# Editing a minibinder against an Alistipes Arm DNA-binding domain

How does a small helical protein grip a surface where charged groups sit beside greasy ones? The site on this Arm DNA-binding domain-containing protein from Alistipes mixes lysine, arginine and glutamate with aromatic rings, aliphatic side chains and exposed backbone. A binder has to cover the nonpolar parts while compensating any polar group it takes out of water.

Target sequence: MYSWKQDGISVKVVLDKRYLRNNGAYPIRIRVIYKRILKEFNTGIEATPLEWEKIKSSKAKAFLGIQQHIKERFEMIVQITERLSEKQEFSIAALKSLFYEVTCPSLKVDKGQ

Starting binder, 86 residues: QSEEEREFRRLLRRAVRAARSGSRRGRREFRRLFRRLLRMAARHRSPQMLYRIYDTLDYLSQEGEPHVDRVFRAIRRLLRAALAAQ

Modelled complex:
């Protein structure tokens, strides 16, 4: 599906077969690899291998929203990665921190530790 | 931003505080608030609300709150349906 590489950083949309869900479905995740450290970010979408093939290539209306969601999340991670890399500040930890700042802004406002 | 959007954010913050409290009362409050949040998201048929609930739970699970698995499954089903409907 989507893939991006630059500066020794790899970002790729994958079907994660390590975590079988219900009915033969696996989570769709965004895999980031840097210096042999791996982090996978959830998309909230699951698919069987057959559905995964359709999500990768189908133009059916039922898959457009799913495809767009995966694309938006992939692009967000790449954008954060590029920004950190340009500043020579990239690490998996930094990416993870900024990802959750973007996706969970309500946690930022309330620091009720 | 609507009144309902402000209410949604307020409830989500309360649910996070409840989850992080570590008490029996906090866990009960957490479950109650997340059921209410799911009903709001279903009523509005909003992928955006579902994303925010999902990402919050995903973050909390990484902090060691594993008892939320059934909630995760419910959210994933609702999210898939909402994205398919646009």

All structures and binding effects described here were computed, not measured in a laboratory.

The starting binder met the target through helices 1, 3 and 4. Each round edited the best design so far, called the parent, and was compared with it.

## Round 1: R13Q

R13Q, in binder helix 1, left predicted binding essentially unchanged. Arg13 had rested against the target's Ser106 and Asp110, whereas glutamine kept only the serine contact. The positive charge seemed dispensable, and the starting design remained the parent.

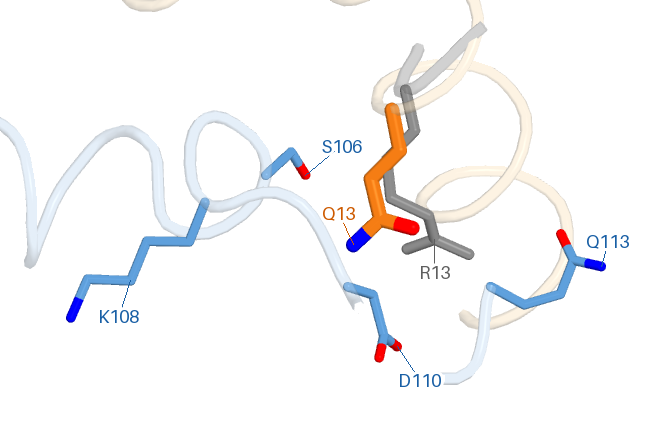
R13Q near target Ser106 and Asp110, with the old side chain in gray, the new one in orange and target residues in blue. Only one of the repeated predictions is pictured each time, with dashes for its possible hydrogen bonds; the text counts only contacts that most of the models share.

## Round 2: D55N

With D55N in helix 3, the modelled interface improved. Asp55 had formed a salt bridge with target Arg73 and touched Thr103. Asparagine kept both partners, now hydrogen bonding to the arginine, and a neutral amide may be cheaper to bury here than a carboxylate.

Nearby, binder Tyr54 shifted from target Asn42 toward Thr43 and the Gly44 backbone, while binder Tyr51 and Gln62 lost hydrogen bonds to His69 and Tyr100, respectively. The edit was carried forward.

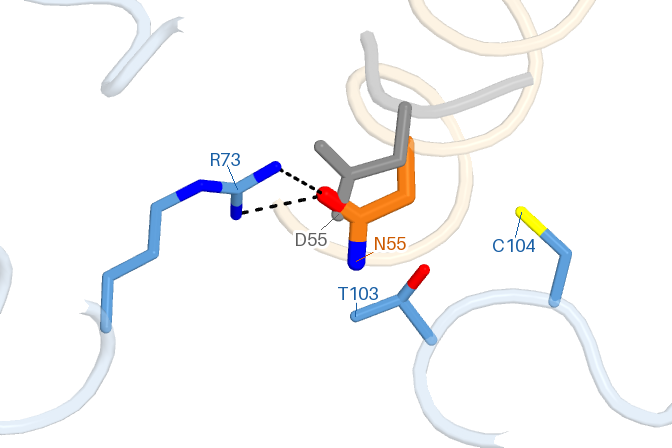
D55N beside target Arg73, Thr103 and Cys104.

## Round 3: T56L and L83K

Pairing T56L in helix 3 with L83K in helix 4 sharply reduced predicted binding, and no reliable bound structure emerged. Thr56 had touched target Leu107, and Leu83 had lain across Gly65, Ile66 and His69 on a target helix. Lysine's charge could be unwelcome on that patch, but crowding at position 56 was also possible. Both edits were dropped.

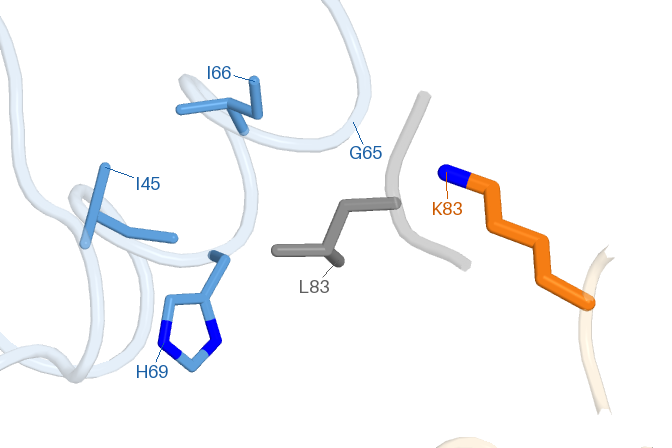
L83K laid onto the parent's pose, near target Gly65, Ile66 and His69.

## Round 4: L83A

L83A alone was expected to hurt badly, and the binder could no longer be placed with confidence. Alanine's methyl group probably could not cover the stretch from target Gly65 to His69 as leucine had, suggesting that this spot needs nonpolar bulk. Leu83 stayed.

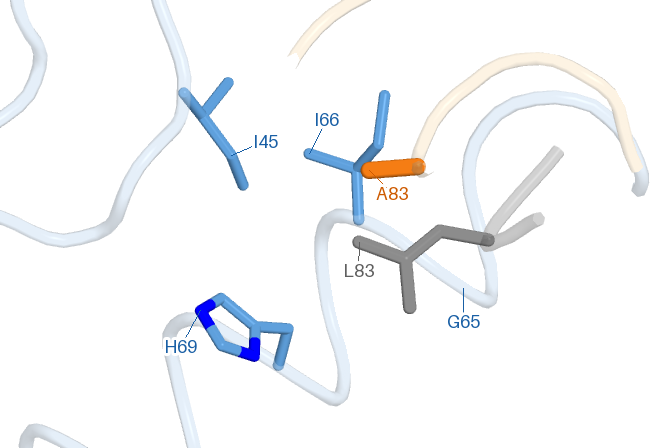
L83A facing target Ile45, Gly65, Ile66 and His69.

## Round 5: D58Y and Q62Y

The modelled interface deteriorated severely with D58Y and Q62Y in helix 3, leaving no trustworthy docked arrangement. Asp58 had hydrogen bonded to target Asn42 and Tyr100, while Gln62 had bonded to Lys39 and leaned on Tyr100. Bulky rings may not fit this polar cluster, though neither edit could be blamed individually. The pair was discarded.

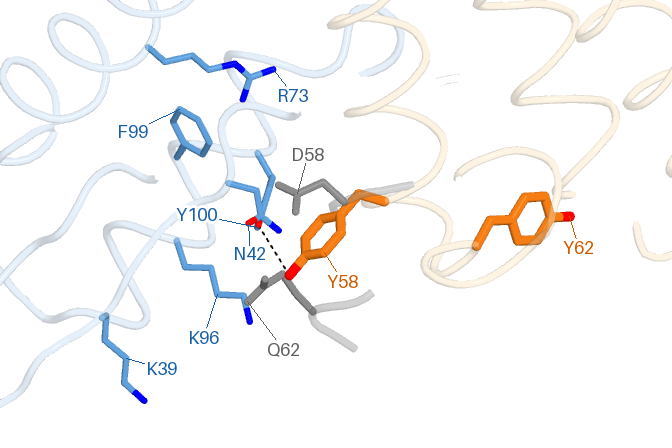
D58Y and Q62Y among target Lys39, Asn42, Lys96 and Tyr100.

## Round 6: D58G

After D58G, predicted binding fell steeply, again without a dependable model of the complex. Glycine has no side chain to bridge target Asn42 and Tyr100, and its flexibility tends to destabilize helices. Either effect could account for the result, and Asp58 was retained.

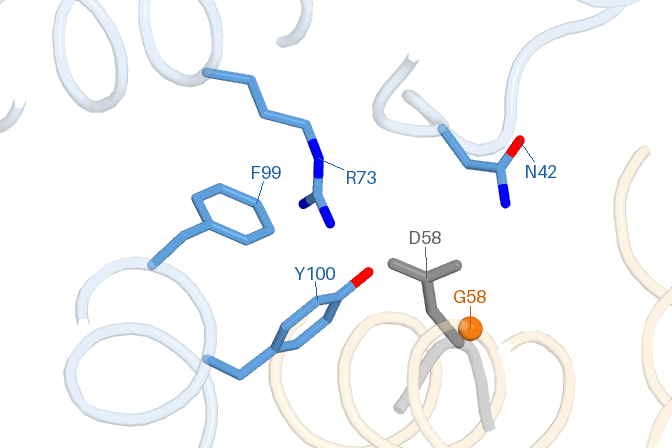
D58G superimposed on the parent's pose, near target Asn42 and Tyr100.

## Round 7: Y54F

Y54F, which removed a hydroxyl from helix 3, improved predicted binding. Tyrosine had contacted target Thr43 and Gly44, with a hydrogen bond to the latter's backbone. Phenylalanine gave up that bond but extended its contacts to Asn42 and Arg73, and binder Leu79 came to rest on Gly44.

The ring apparently sat better without a polar tip to satisfy. This design became the parent.

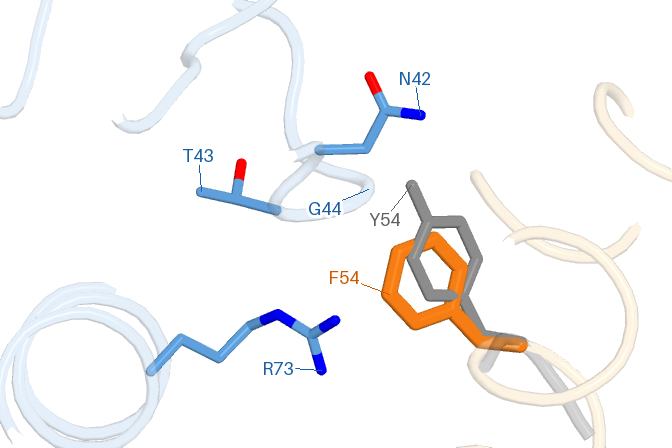
Y54F against target Asn42, Thr43, Gly44 and Arg73.

## Round 8: Q62D

Q62D made no appreciable difference to the modelled interface. Aspartate replaced glutamine's hydrogen bond to target Lys39 with salt bridges to Lys39 and Lys96, and still touched Tyr100. Binder Arg13 also paired with target Asp110, but binder Asp58 lost its hold on Tyr100. The gains and losses may have cancelled, and the edit was not kept.

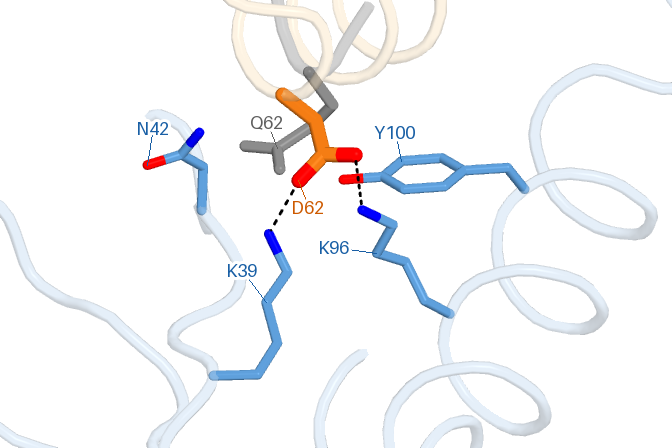
Q62D near target Lys39, Lys96 and Tyr100.

## Round 9: Y51I and R80Y

Together, Y51I in helix 3 and R80Y in helix 4 were expected to help. Tyr51 had no stable partner in the parent, whereas isoleucine settled against target His69. Arg80 had hydrogen bonded to the target's Glu46 backbone, formed a salt bridge with Glu51 and touched Ile66. Tyrosine traded the polar links for packing against both Ile45 and Ile66.

Better nonpolar coverage was a plausible explanation, although the credit could not be divided. Both edits entered the parent.

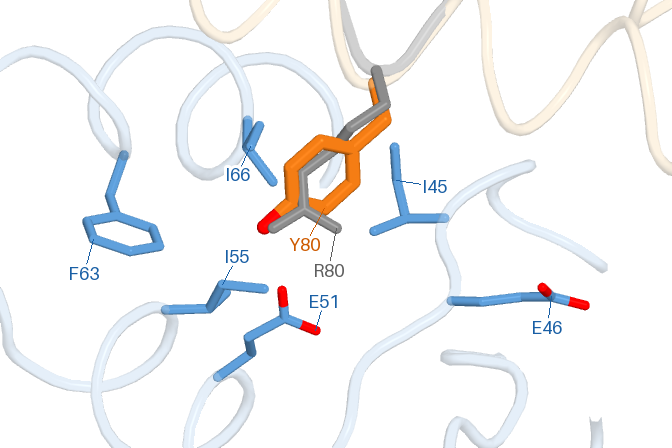
R80Y with target Ile45, Glu46, Glu51 and Ile66.

## Round 10: F54Y and R76F

Predicted binding was greatly reduced by F54Y combined with R76F in helix 4. The restored tyrosine regained its bond to the target's Gly44 backbone but lost contact with Arg73. Phe76 still touched target Gly44 and Glu46, yet gave up arginine's salt bridge to Glu46.

Relieving the like-charge encounter with target Arg21 evidently did not compensate. Round 7 suggested that tyrosine bore some of the cost, so Arg76's share remained uncertain. Neither edit survived.

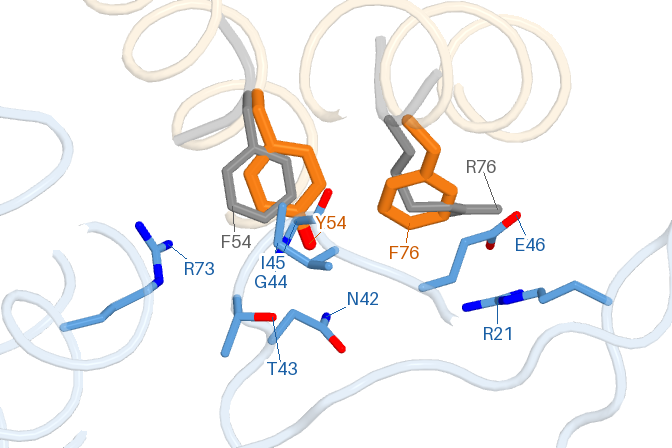
F54Y and R76F near target Arg21, Gly44, Glu46 and Arg73.

## Round 11: I51S

The modelled interface deteriorated markedly with I51S. Serine only grazed target His69, where isoleucine had packed, and binder Tyr59 lost contact with target Cys104. Tyr51 had been tolerated without a lasting contact, so side-chain bulk may also support the binder's own shape here. Isoleucine stayed.

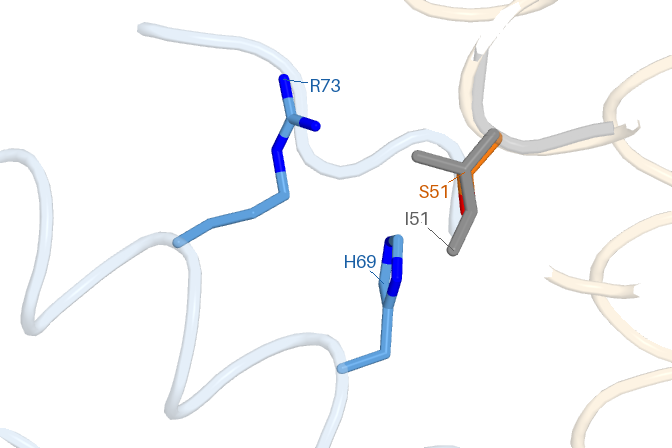
I51S beside target His69 and Arg73.

## Round 12: N55V and L79P

N55V with L79P was expected to do serious harm and yielded no credible binding geometry. Valine's side chain cannot make the hydrogen bonds that Asn55 had formed with target Arg73 and the Thr103 backbone. Leu79 had only brushed target Thr43, Gly44 and His69, but proline could disrupt helix 4 itself. The causes could not be separated, and the parent stood.

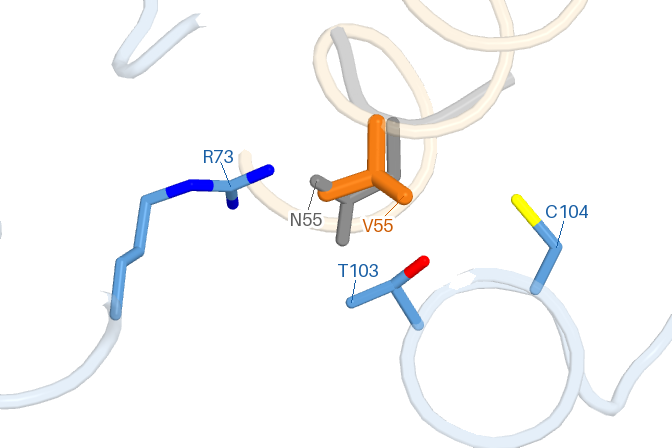
N55V placed on the parent's pose, near target Arg73, Thr103 and Cys104.

## Round 13: R73F

Changing the binder's own Arg73, in helix 4, with R73F left predicted binding about level. Neither side chain made lasting contact with the target, which probably explained the indifference. The edit was not adopted.

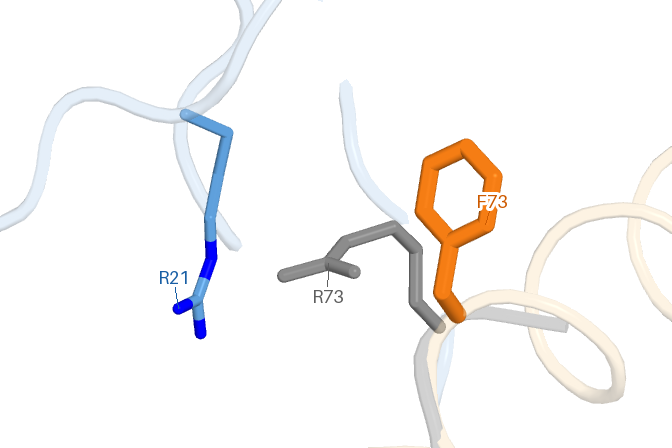
Binder edit R73F, shown with target Arg21.

## Round 14: R9Q

R9Q in helix 1 was expected neither to help nor to hurt. Arginine had only skimmed target Ser106, and glutamine found no consistent partner, so there seemed little to lose. The parent kept Arg9.

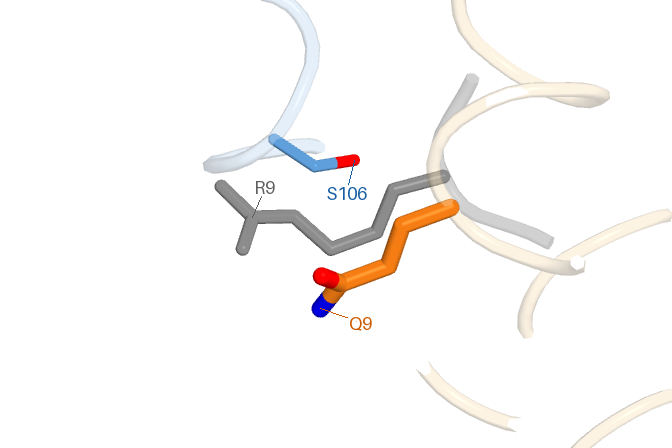
R9Q near target Ser106.

## Round 15: L12F

With L12F, also in helix 1, predicted binding was reduced. Leucine had lightly touched target Ser106 and Leu107, while phenylalanine brushed only Ser106. So small a contact change did not clearly explain the result, though the ring may have disturbed the binder's own packing. It was dropped.

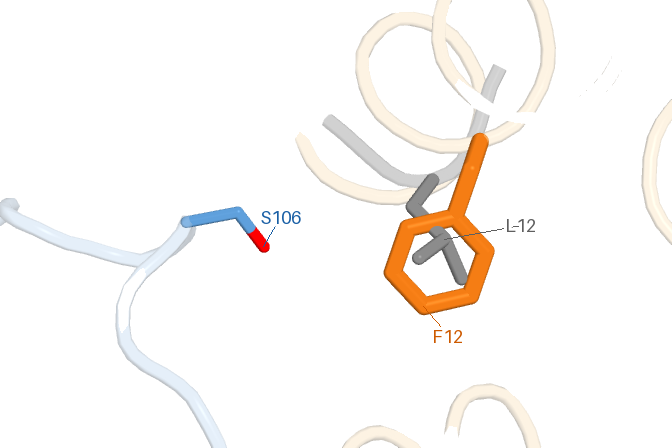
L12F beside target Ser106.

## Round 16: L12D and L83R

The combination of L12D and L83R made the modelled interface deteriorate sharply. Asp12 gained a hydrogen bond to target Ser106, which binder Arg13 also touched. Arg83 contacted target Gly65 and Ile66 but lacked leucine's contact with His69, and binder Ile51 lost that histidine too.

Uncovering His69 fitted the earlier trouble at position 83, but a charge at position 12 may also have been costly. Both edits were rejected.

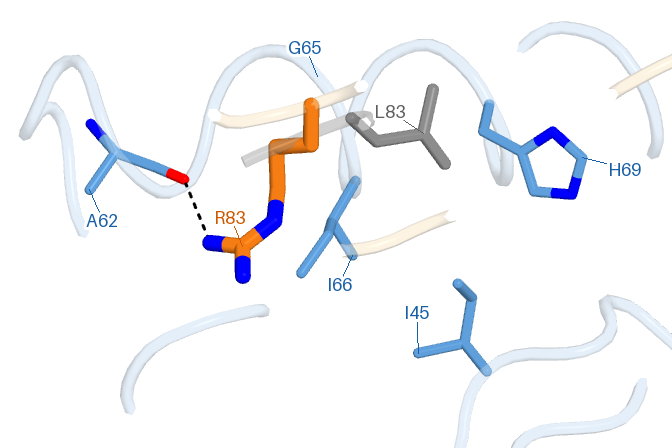
L83R near target Gly65, Ile66 and His69.

## Round 17: V16A and H67F

V16A in helix 1 and H67F in a binder loop together improved predicted binding. Alanine touched target Leu107 just as valine had, and neither residue at position 67 engaged the target steadily. The contacts did not explain the gain or show which edit mattered. Both were kept.

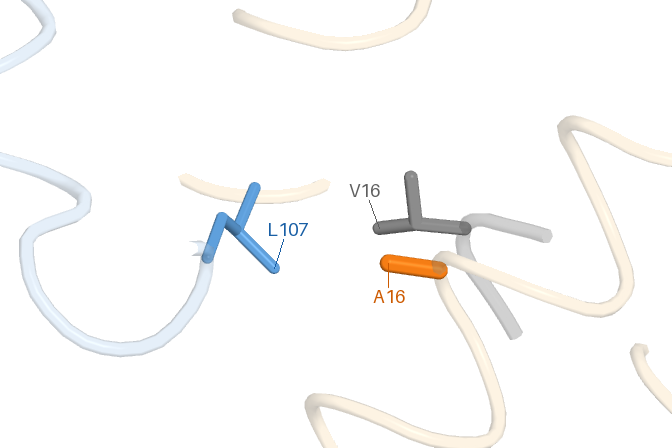
V16A against target Leu107.

## What the target wants from a binder

The best design came from round 17 and carried V16A, Y51I, Y54F, D55N, H67F and R80Y. Its interface was modelled with confidence, and its predicted binding was far better than the starting design's.

Final binder: QSEEEREFRRLLRRAARAARSGSRRGRREFRRLFRRLLRMAARHRSPQMLIRIFNTLDYLSQEGEPFVDRVFRAIRRLLYAALAAQ

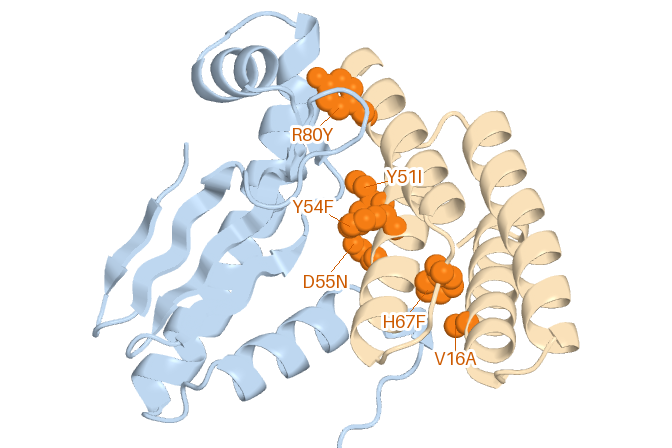
The final complex, with the target in pale blue, the binder in pale orange and side chains that differ from the start as orange spheres.

The predictions favored an interface carried by binder helices 3 and 4. Its nonpolar side used Leu83 and Ile51 around target His69, Phe54 over Asn42 to Gly44, and Tyr80 on Ile45 and Ile66, although the last was only tested in a pair. Binder Tyr59, never edited, covered target Tyr100, Cys104, Leu107 and Val109.

On the polar side, they favored neutral Asn55 facing target Arg73 and Thr103, and Asp58 reaching Asn42 and Tyr100. Position 62 accepted glutamine or aspartate. Keeping Arg76 by target Glu46 looked prudent, while the arginines at binder positions 9, 13 and 73 seemed replaceable.

The models argued against small side chains at positions 51 and 83, glycine at 58 and phenylalanine at 12. Paired edits also cast doubt on positive charge at 83, tyrosines at 58 and 62, and proline in helix 4. Overall, the predictions favored close packing and well-placed polar groups over simply adding salt bridges.